# Reading a nanobody's interface with a radical SAM protein

The surface our nanobody covers is a stretch of beta strands with neighbouring loops and a helix, where aromatic and aliphatic side chains lie beside exposed arginines. It belongs to a bacterial radical SAM core domain-containing protein.

Here is the target: MYANTRNILGKSLDELIQLREAGLGILYLGIESGDDELLTWMRKGATAAEMTEAGRKVTEAGIKLSVTVLLGIGGAGKSMEHARATGKLLSTIDPDYVGALTVMIVKGTPLYDLQQQGTFNLPSPFEILSELAEMLSHTEMTRGLFFANHASNYLPVRVRMPAERDEAVEMIRKFVSEGDVSSLKPEGIRRL

And here is the starting nanobody: QVQLVETGGGSVQAGDSLTLSCAASERISSFDEIGWYRQVPGKEREPVAALETDFDFTNYADSVEGRFTISRDNAKNTMYLRMSSLKPEDTAVYYCAARRWFGSFSAEVYWGQGTQVTVSS

Predicted complex (target, then binder):
């Protein structure tokens, strides 16, 4: 079931438990970023604190929680700040699944116009990978998967948390430091 | 060798529903992910739907979200794609796929042979 932060906050814990007992096993929540300035800019309609409260209520009710975050949404200028704030938010929520998607600038969208005007600079592929590594390094999950294999991502990554986190961060950073563009996923080849 | 065999393709009218099946030669739970892709002649194969098998989390392409549903039946070693509100743009060869990860950065993908879906206006 897909939900937003306002829907979840409008329910008591007992109501969520009743939904779980009636068969609601999984809830999907878009987070995008843990940085309140970015959340305001993208008009998310929720703060990091509100999303934290909503996510923790879902997991307290015993419902599996899948969340989505956006790589690159802070542009080159806020890349690391976005990564750290989002990793901290994810740690507080402790979801069962994180899907990290790379922002794609599509012709005819507001983000495309901002890039053409020079007011938004999408991070380079290696900067996106550095952002992913930074986010992951700040993410504490007691169980579950951190997934960055959506078709928009440049390097498919599947991390079993917590056991594989530190090795994955080290490997991504090593990959970036070696600077081998030939290892990146071409735009014409997409994976789920 | 892993074998995946799609069935259930065919010709339908716009607005119709159709369910594709994919039988696997191994337990569905032995894969880390299962999914459906589609390909229009002359274009690259594109993802449609995926399911992560440890937690049953799903992902859908924007063009099919709300209309298509991926599911599985572990007892039958079969995955499904239920397609509703079909559009002519959904016309393609549909492939089931399964993925097994080897560490965090390497995966092997197994493909079916494909089944044609044709949607007339």
């Amino acid at each position: 079931m897909y939900a937003n932060t306002r829907n979840i906050l409008g329910k008591s814990l007992d109501e969520l438990i009743q939904l779980r007992e009636a068969g609601l096993g999984i809830l999907y929540l878009g987070i995008e970023s843990g940085d309140d300035e970015l959340l305001t800019w993208m008009r998310k309609g929720a703060t990091a604190a509100e999303m934290t409260e909503a996510g923790r209520k879902v997991t307290e009710a015993g419902i599996k929680l899948s969340v989505t975050v956006l790589l690159g949404i802070g542009g080159a200028g806020k890349s690391m700040e976005h990564a750290r704030a989002t990793g901290k938010l994810l740690s507080t929520i402790d979801p069962d699944y994180v899907g990290a998607l790379t922002v794609m600038i599509v012709k005819g969208t507001p983000l495309y116009d901002l890039q053409q005007q020079g007011t938004f600079n999408l991070p380079s592929p290696f900067e996106i990978l550095s952002e992913l590594a930074e986010m992951l390094s700040h993410t504490e999950m007691t169980r579950g998967l951190f997934f960055a294999n959506h078709a928009s991502n440049y390097l498919p990554v599947r991390v079993r948390m917590p056991a594989e986190r530190d090795e994955a961060v080290e490997m991504i950073r090593k990959f970036v430091s070696e600077g081998d563009v030939s290892s990146l996923k071409p735009e014409g080849i997409r994976r789920l | 060798q892993v074998q995946l065999v799609e069935t259930g393709g065919g010709s339908v009218q716009a607005g119709d529903s159709l369910t594709l099946s994919c039988a696997a030669s191994e337990r569905i739970s032995s894969f880390d992910e299962i999914g459906w892709y589609r390909q229009v002649p002359g274009k690259e194969r594109e993802p449609v739907a995926a399911l992560e098998t440890d937690f049953d989390f799903t992902n859908y392409a924007d063009s099919v979200e709300g209309r298509f549903t991926i599911s599985r039946d572990n007892a039958k070693n079969t995955m499904y794609l239920r397609m509703s509100s079909l559009k002519p743009e959904d016309t393609a060869v549909y492939y089931c796929a399964a993925r097994r990860w080897f560490g965090s950065f390497s995966a092997e993908v197994y493909w079916g042979q494909g089944t044609q879906v044709t949607v007339s206006s």

The structures we look at are predictions, and every change in binding is a computer's estimate, with nothing measured. Numbering runs sequentially along each chain, without an antibody scheme. A script picks the mutations, always in the nanobody, and we compare each candidate with the running best.

## 1. Phe57→Trp and Gly103→Gln

We begin in CDR2, where Phe57 lies against a broad target patch including Ile26, Tyr28 and Tyr97. Gly103, in CDR3, only grazes the target's Arg158.

This candidate is a poorer predicted binder, so we keep the starting design. The model cannot place it reliably. Both mutations add bulk, so crowding is plausible, but we have no contacts to confirm it.

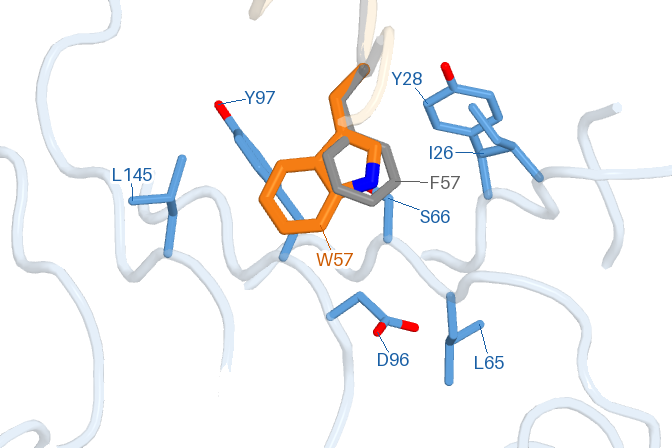
Phe57→Trp near the target's Ile26, Tyr28 and Tyr97, with the variant laid onto the earlier pose, the old side chain gray, the new one orange and target residues blue. Only one of the repeated predictions is pictured each time, with dashes for its possible hydrogen bonds; only those that persist from model to model count as bonds in the text.

## 2. Asp54→Glu and Gly103→Ser

Asp54 in CDR2 forms salt bridges with the target's Arg158 and Arg160, while Gly103 sits at the edge of Arg158.

The candidate is predicted to bind more tightly and becomes the running best. Glu54 pairs only with Arg160, and Ser103 finds no lasting partner. Elsewhere, the nanobody's Glu52 gains packing against target Phe147, and its Asp32 loses packing against Arg158. These contacts do not clearly explain the gain.

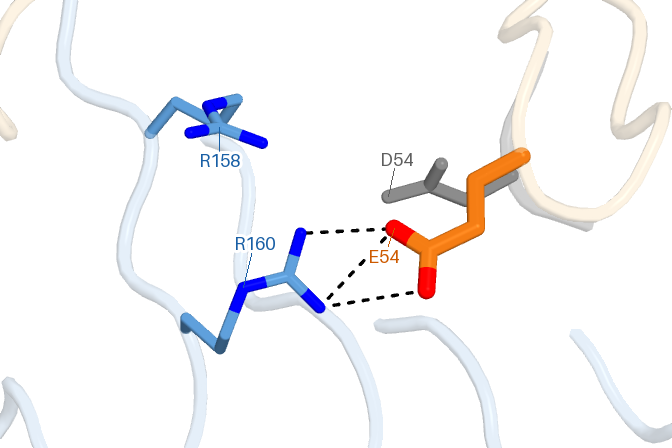
Asp54→Glu beside the target's Arg158 and Arg160.

## 3. Phe57→Ile and Ser104→Tyr

Phe57 still covers the target patch around Tyr28. In CDR3, Ser104 hydrogen-bonds to the target's Glu164 and pairs backbone to backbone with Arg158.

Predicted binding is weaker, and we drop both mutations. No trustworthy pose emerges. Isoleucine removes a flat ring, and tyrosine may be too large for serine's closely bonded site; either could be responsible.

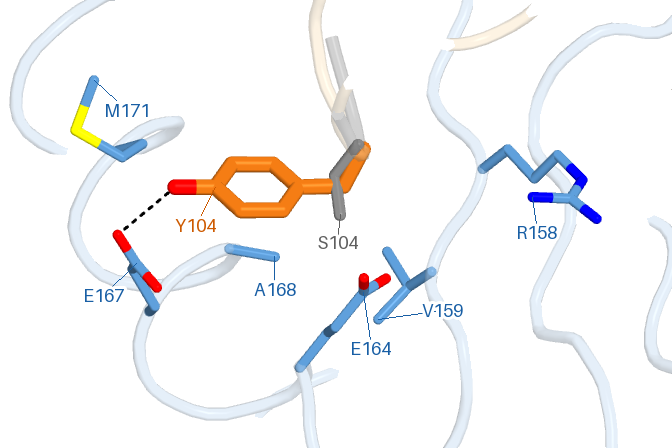
Ser104→Tyr among the target's Arg158, Val159, Glu164 and Ala168.

## 4. Phe55→Ala, Asp56→Asn and Trp101→Phe

In CDR2, Phe55 rests on the target's Gly144 and Leu145, and Asp56 brushes Ile26 and Tyr28. In CDR3, Trp101 lies along target residues Pro156 to Arg158.

Here we get a better predicted binder, and all three mutations enter the running best. The pose shifts. Ala55 and Asn56 both make backbone hydrogen bonds to target Tyr28, Ala55 nestles against Tyr97 and Phe147, and Phe101 retains Pro156 and Arg158. The nanobody's Glu52 gains a salt bridge to Arg158 and its Glu54 a hydrogen bond to Tyr97, though some packing is lost elsewhere. Smaller side chains may let CDR2 settle closer, but no single mutation can take the credit.

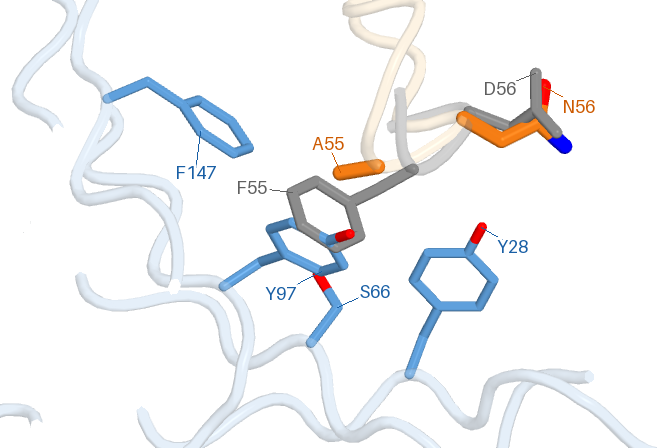
Phe55→Ala and Asp56→Asn by the target's Tyr28, Tyr97 and Phe147, with the old binder laid onto the new pose.

## 5. Ser104→Pro and Phe105→Leu

Ser104 holds the target's Arg158 backbone and Glu164. Its neighbour Phe105 occupies a hydrophobic target patch made of Leu155, Val157, Ala168, Met171 and Ile172.

This pair is predicted to bind much more weakly, and the running best stands. The pose is too uncertain to read. Proline removes a hydroxyl and constrains the backbone, while leucine shrinks the hydrophobic anchor, and we cannot yet separate those effects.

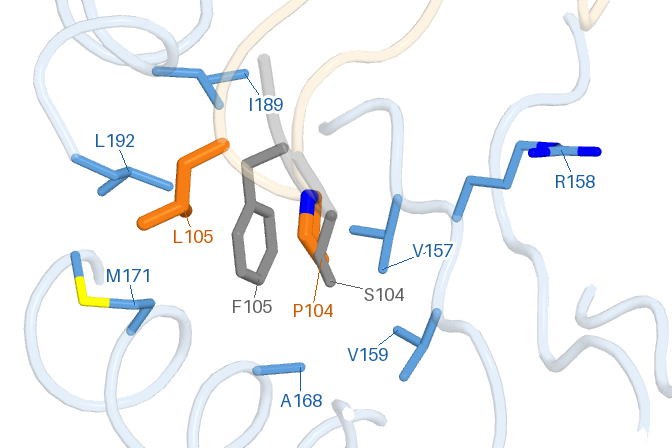
Ser104→Pro and Phe105→Leu near the target's Arg158, Ala168 and Met171, with the variant laid onto the earlier pose.

## 6. Arg99→Lys and Ser104→Pro

Arg99 in CDR3 leans on the target's Pro156, and Ser104 has its bonds to Arg158 and Glu164.

The result is a poorer predicted binder, which we set aside. Lys99 just reaches target Leu192. Pro104 keeps the backbone bond to Arg158 and touches Glu164, Glu167 and Ala168, but the hydrogen bond to Glu164 is gone. Nonpolar contact may be a poor substitute for a hydroxyl beside that carboxylate.

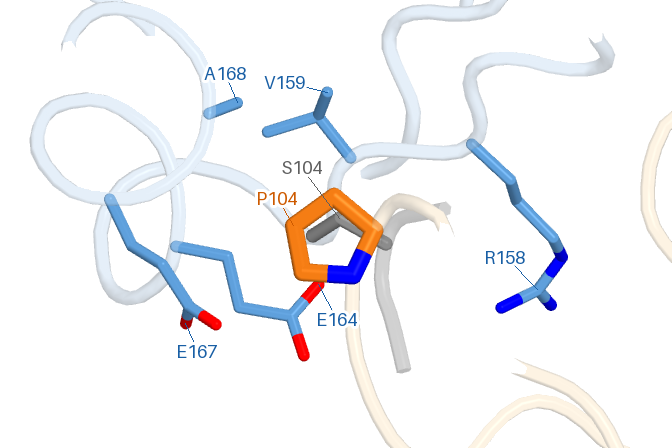
Ser104→Pro against the target's Arg158, Glu164, Glu167 and Ala168.

## 7. Asp32→Trp and Phe102→Gln

Now to CDR1, where Asp32 lies against the target's Arg158 and forms a salt bridge with it. Phe102 in CDR3 has no regular target partner.

Predicted binding becomes far weaker, so neither mutation stays. Without a dependable pose, we can only suspect the exchange of a charge partner for a bulky ring, though Phe102 might also support its loop.

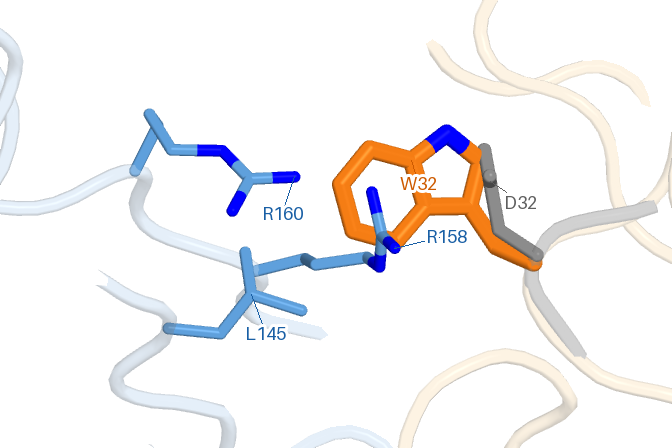
Asp32→Trp near the target's Leu145, Arg158 and Arg160, with the variant laid onto the earlier pose.

## 8. Phe101→Gln, Phe102→Trp and Glu108→Asp

Of these CDR3 residues, only Phe101 consistently touches the target, at Pro156 and Arg158.

We get a much poorer predicted binder and leave the running best alone. The model finds no convincing placement. Aromatic rings sit well against proline and arginine, so glutamine may give up useful packing, but the other mutations could contribute.

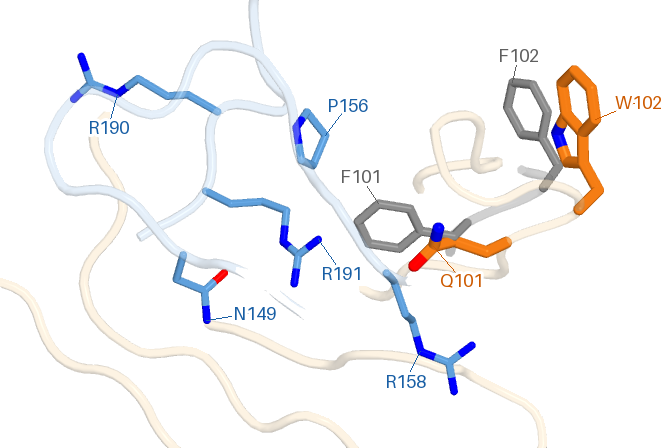
Phe101→Gln and Phe102→Trp with the target's Asn149, Pro156 and Arg158.

## 9. Glu33→Asp and Ala55→Lys

Glu33 in CDR1 touches the target's Asn149. Ala55 sits against Tyr97 and Phe147, its backbone bonded to Tyr28.

This candidate is predicted to bind far more weakly and is discarded. Its pose is unresolved. A long, charged lysine probably fits badly in alanine's snug aromatic surroundings, and the shorter aspartate may fall short of Asn149.

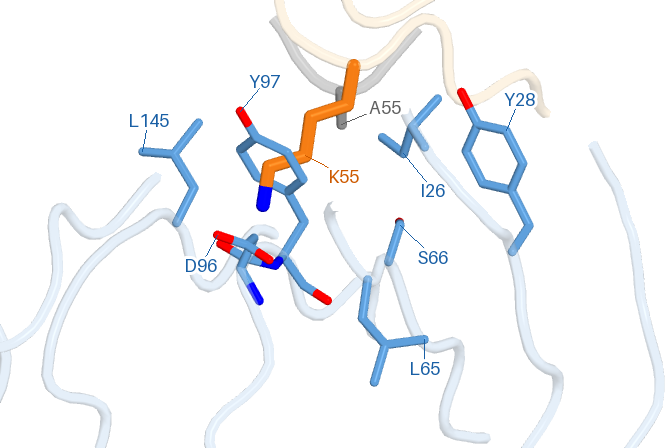
Ala55→Lys near the target's Tyr28, Tyr97 and Leu145, with the variant laid onto the earlier pose.

## 10. Phe105→Tyr and Ser106→Asp

Phe105 fills the hydrophobic target patch around Met171 and Ile172, whereas Ser106 makes no persistent contact.

Together, the mutations give a far poorer predicted binder, and we keep neither. We have no reliable pose. Burying tyrosine's hydroxyl among nonpolar residues could be costly, as could the new charge next door.

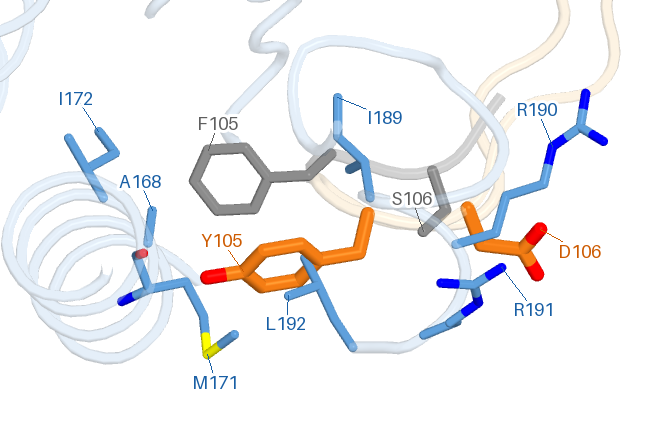
Phe105→Tyr and Ser106→Asp near the target's Ala168, Met171 and Ile172, with the variant laid onto the earlier pose.

## 11. Glu52→Asp and Ala107→Pro

Glu52 in CDR2 touches the target's Phe147 and forms a salt bridge with Arg158. Ala107 in CDR3 has no steady partner.

The model predicts much weaker binding, so we move on without them. Asp52 preserves both interactions, and Pro107 skims target Glu187. But notice the neighbours: the nanobody's Glu54 loses its salt bridge to Arg158, Asn56 its bond to Tyr28, and Pro47 its contact with Ala151. A shorter acid or a stiffer loop may disturb the wider fit.

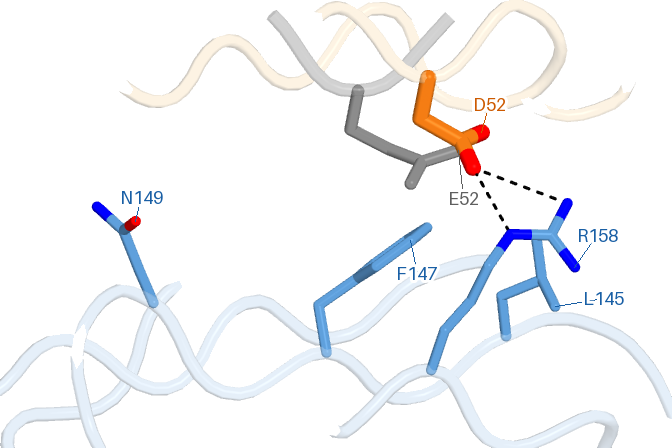
Glu52→Asp among the target's Leu145, Phe147, Asn149 and Arg158.

## 12. Arg99→Lys and Phe105→Leu

Arg99 rests on the target's Pro156, and Phe105 spans the patch from Leu155 to Ile172.

This combination is predicted to bind more tightly, giving us a new running best. Lys99 makes no stable target contact, and Leu105 keeps Leu155, Met171 and Ile172. The nanobody's Phe101 now reaches target Asn149, and its Ser104 reaches Val159, so CDR3 may seat more comfortably. Both mutations appeared earlier alongside Ser104→Pro, which points to proline as the likely problem in candidates 5 and 6.

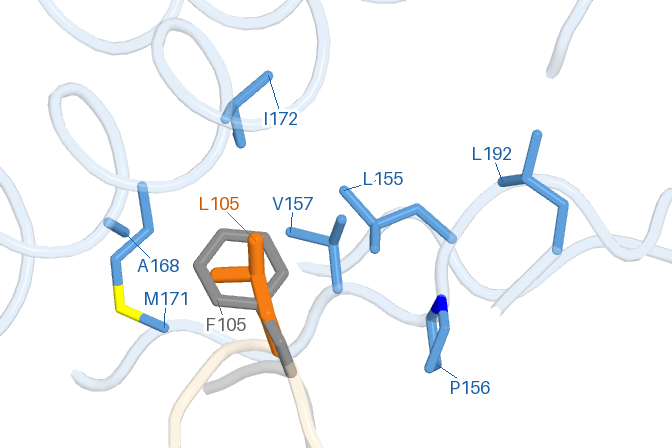
Phe105→Leu beside the target's Leu155, Met171 and Ile172.

## 13. Ala55→Val and Ser103→Ile

Ala55 is tucked against the target's Tyr97 and Phe147 and bonded to Tyr28, while Ser103 lightly touches Met171.

The candidate is a much poorer predicted binder, and the running best holds. No pose is credible. As with lysine, position 55 may lack room in the shifted arrangement, although the branched isoleucine could also strain CDR3.

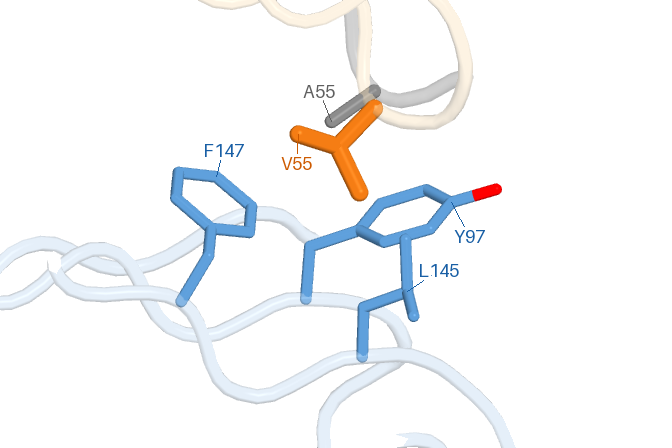
Ala55→Val by the target's Tyr97, Leu145 and Phe147, with the variant laid onto the earlier pose.

## 14. Ser103→Lys, Ser104→Thr and Leu105→Trp

Ser103 grazes the target's Met171, Ser104 engages Arg158, Val159 and Glu164, and Leu105 contacts Leu155, Met171 and Ile172.

Binding is predicted to be far weaker, and we reject the set. Lys103 gains a salt bridge to target Glu167, Trp105 adds Val157, and Thr104 still bonds to Glu164. However, the pose shifts, the backbone bond to Arg158 disappears, and the nanobody's Pro47, Phe57 and Phe101 lose packing. The added bulk seems to buy local contacts at the expense of the overall fit.

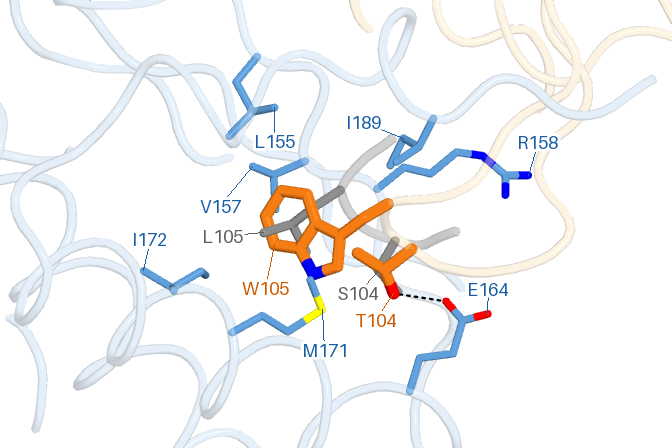
Ser104→Thr and Leu105→Trp with the target's Leu155, Arg158, Glu164 and Met171.

## 15. Glu54→Asp and Phe101→Trp

Both mutations restore starting residues. Glu54 bridges the target's Arg158 and Arg160, hydrogen-bonds to Tyr97 and touches Leu145. Phe101 contacts Asn149, Pro156 and Arg158.

The reversion is a far poorer predicted binder and is not carried forward. Asp54 loses the salt bridges and hydrogen bond, Trp101 trades Asn149 for Val157, and the nanobody's Ala55 leaves Phe147. Aspartate reached both arginines in the starting pose, but the shifted one appears to need glutamate's extra length.

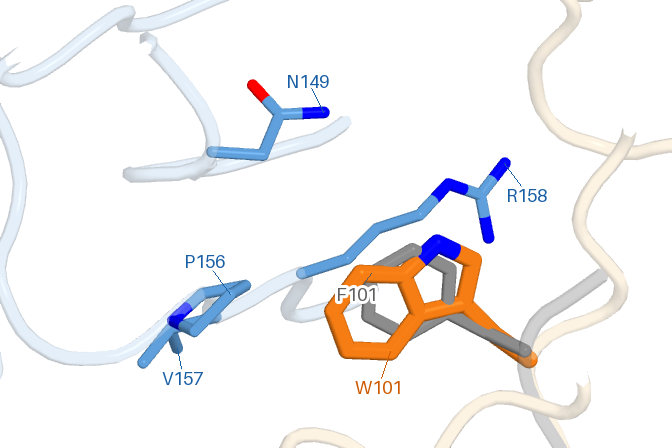
Phe101→Trp along the target's Asn149, Pro156, Val157 and Arg158.

## 16. Ser104→Pro and Ser106→Ile

Ser104 bonds to the target's Arg158 and Glu164 and touches Val159. Ser106 has no consistent contact.

This candidate is predicted to bind much more weakly, leaving the running best unchanged. Its placement is uncertain, but the outcome fits the earlier proline results. Isoleucine's share is unknown.

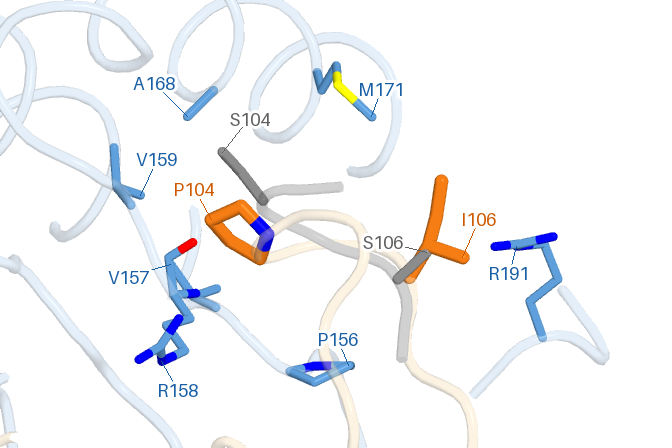
Ser104→Pro and Ser106→Ile near the target's Arg158, Val159 and Met171, with the variant laid onto the earlier pose.

## What this target wants

Our best design is candidate 12, a far better predicted binder than the start, with a confidently modelled interface. It carries Asp54→Glu, Phe55→Ala, Asp56→Asn, Arg99→Lys, Trp101→Phe, Gly103→Ser and Phe105→Leu.

Its sequence is: QVQLVETGGGSVQAGDSLTLSCAASERISSFDEIGWYRQVPGKEREPVAALETEANFTNYADSVEGRFTISRDNAKNTMYLRMSSLKPEDTAVYYCAAKRFFSSLSAEVYWGQGTQVTVSS

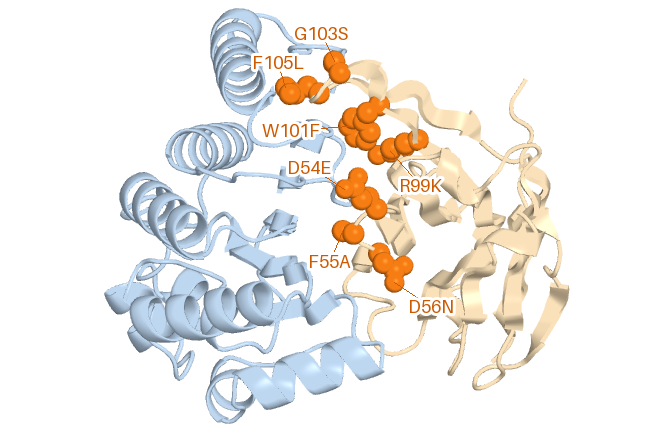
The final complex, with the target pale blue, the nanobody pale orange and side chains that differ from the start as orange spheres.

Because mutations came in groups, preferences at individual positions remain inferences. The predictions favor acids around the target's Arg158: the nanobody's Asp32, Glu52 and Glu54, with Glu54 also reaching Arg160. On the target's aromatic strands, they favor a small Ala55, backbone bonds from positions 55 and 56 to Tyr28, and Phe57 against Tyr28, Leu101 and Phe147.

In the nanobody's CDR3, they favor Phe101 over target Pro156 and Arg158, a small, polar Ser104 bonding to Glu164 and the Arg158 backbone, and a moderately sized hydrophobe at 105 against Leu155, Met171 and Ile172. In this pose, they argue against shortening the glutamates, enlarging position 55, putting proline at 104, or crowding positions 103 to 105 with bulky side chains.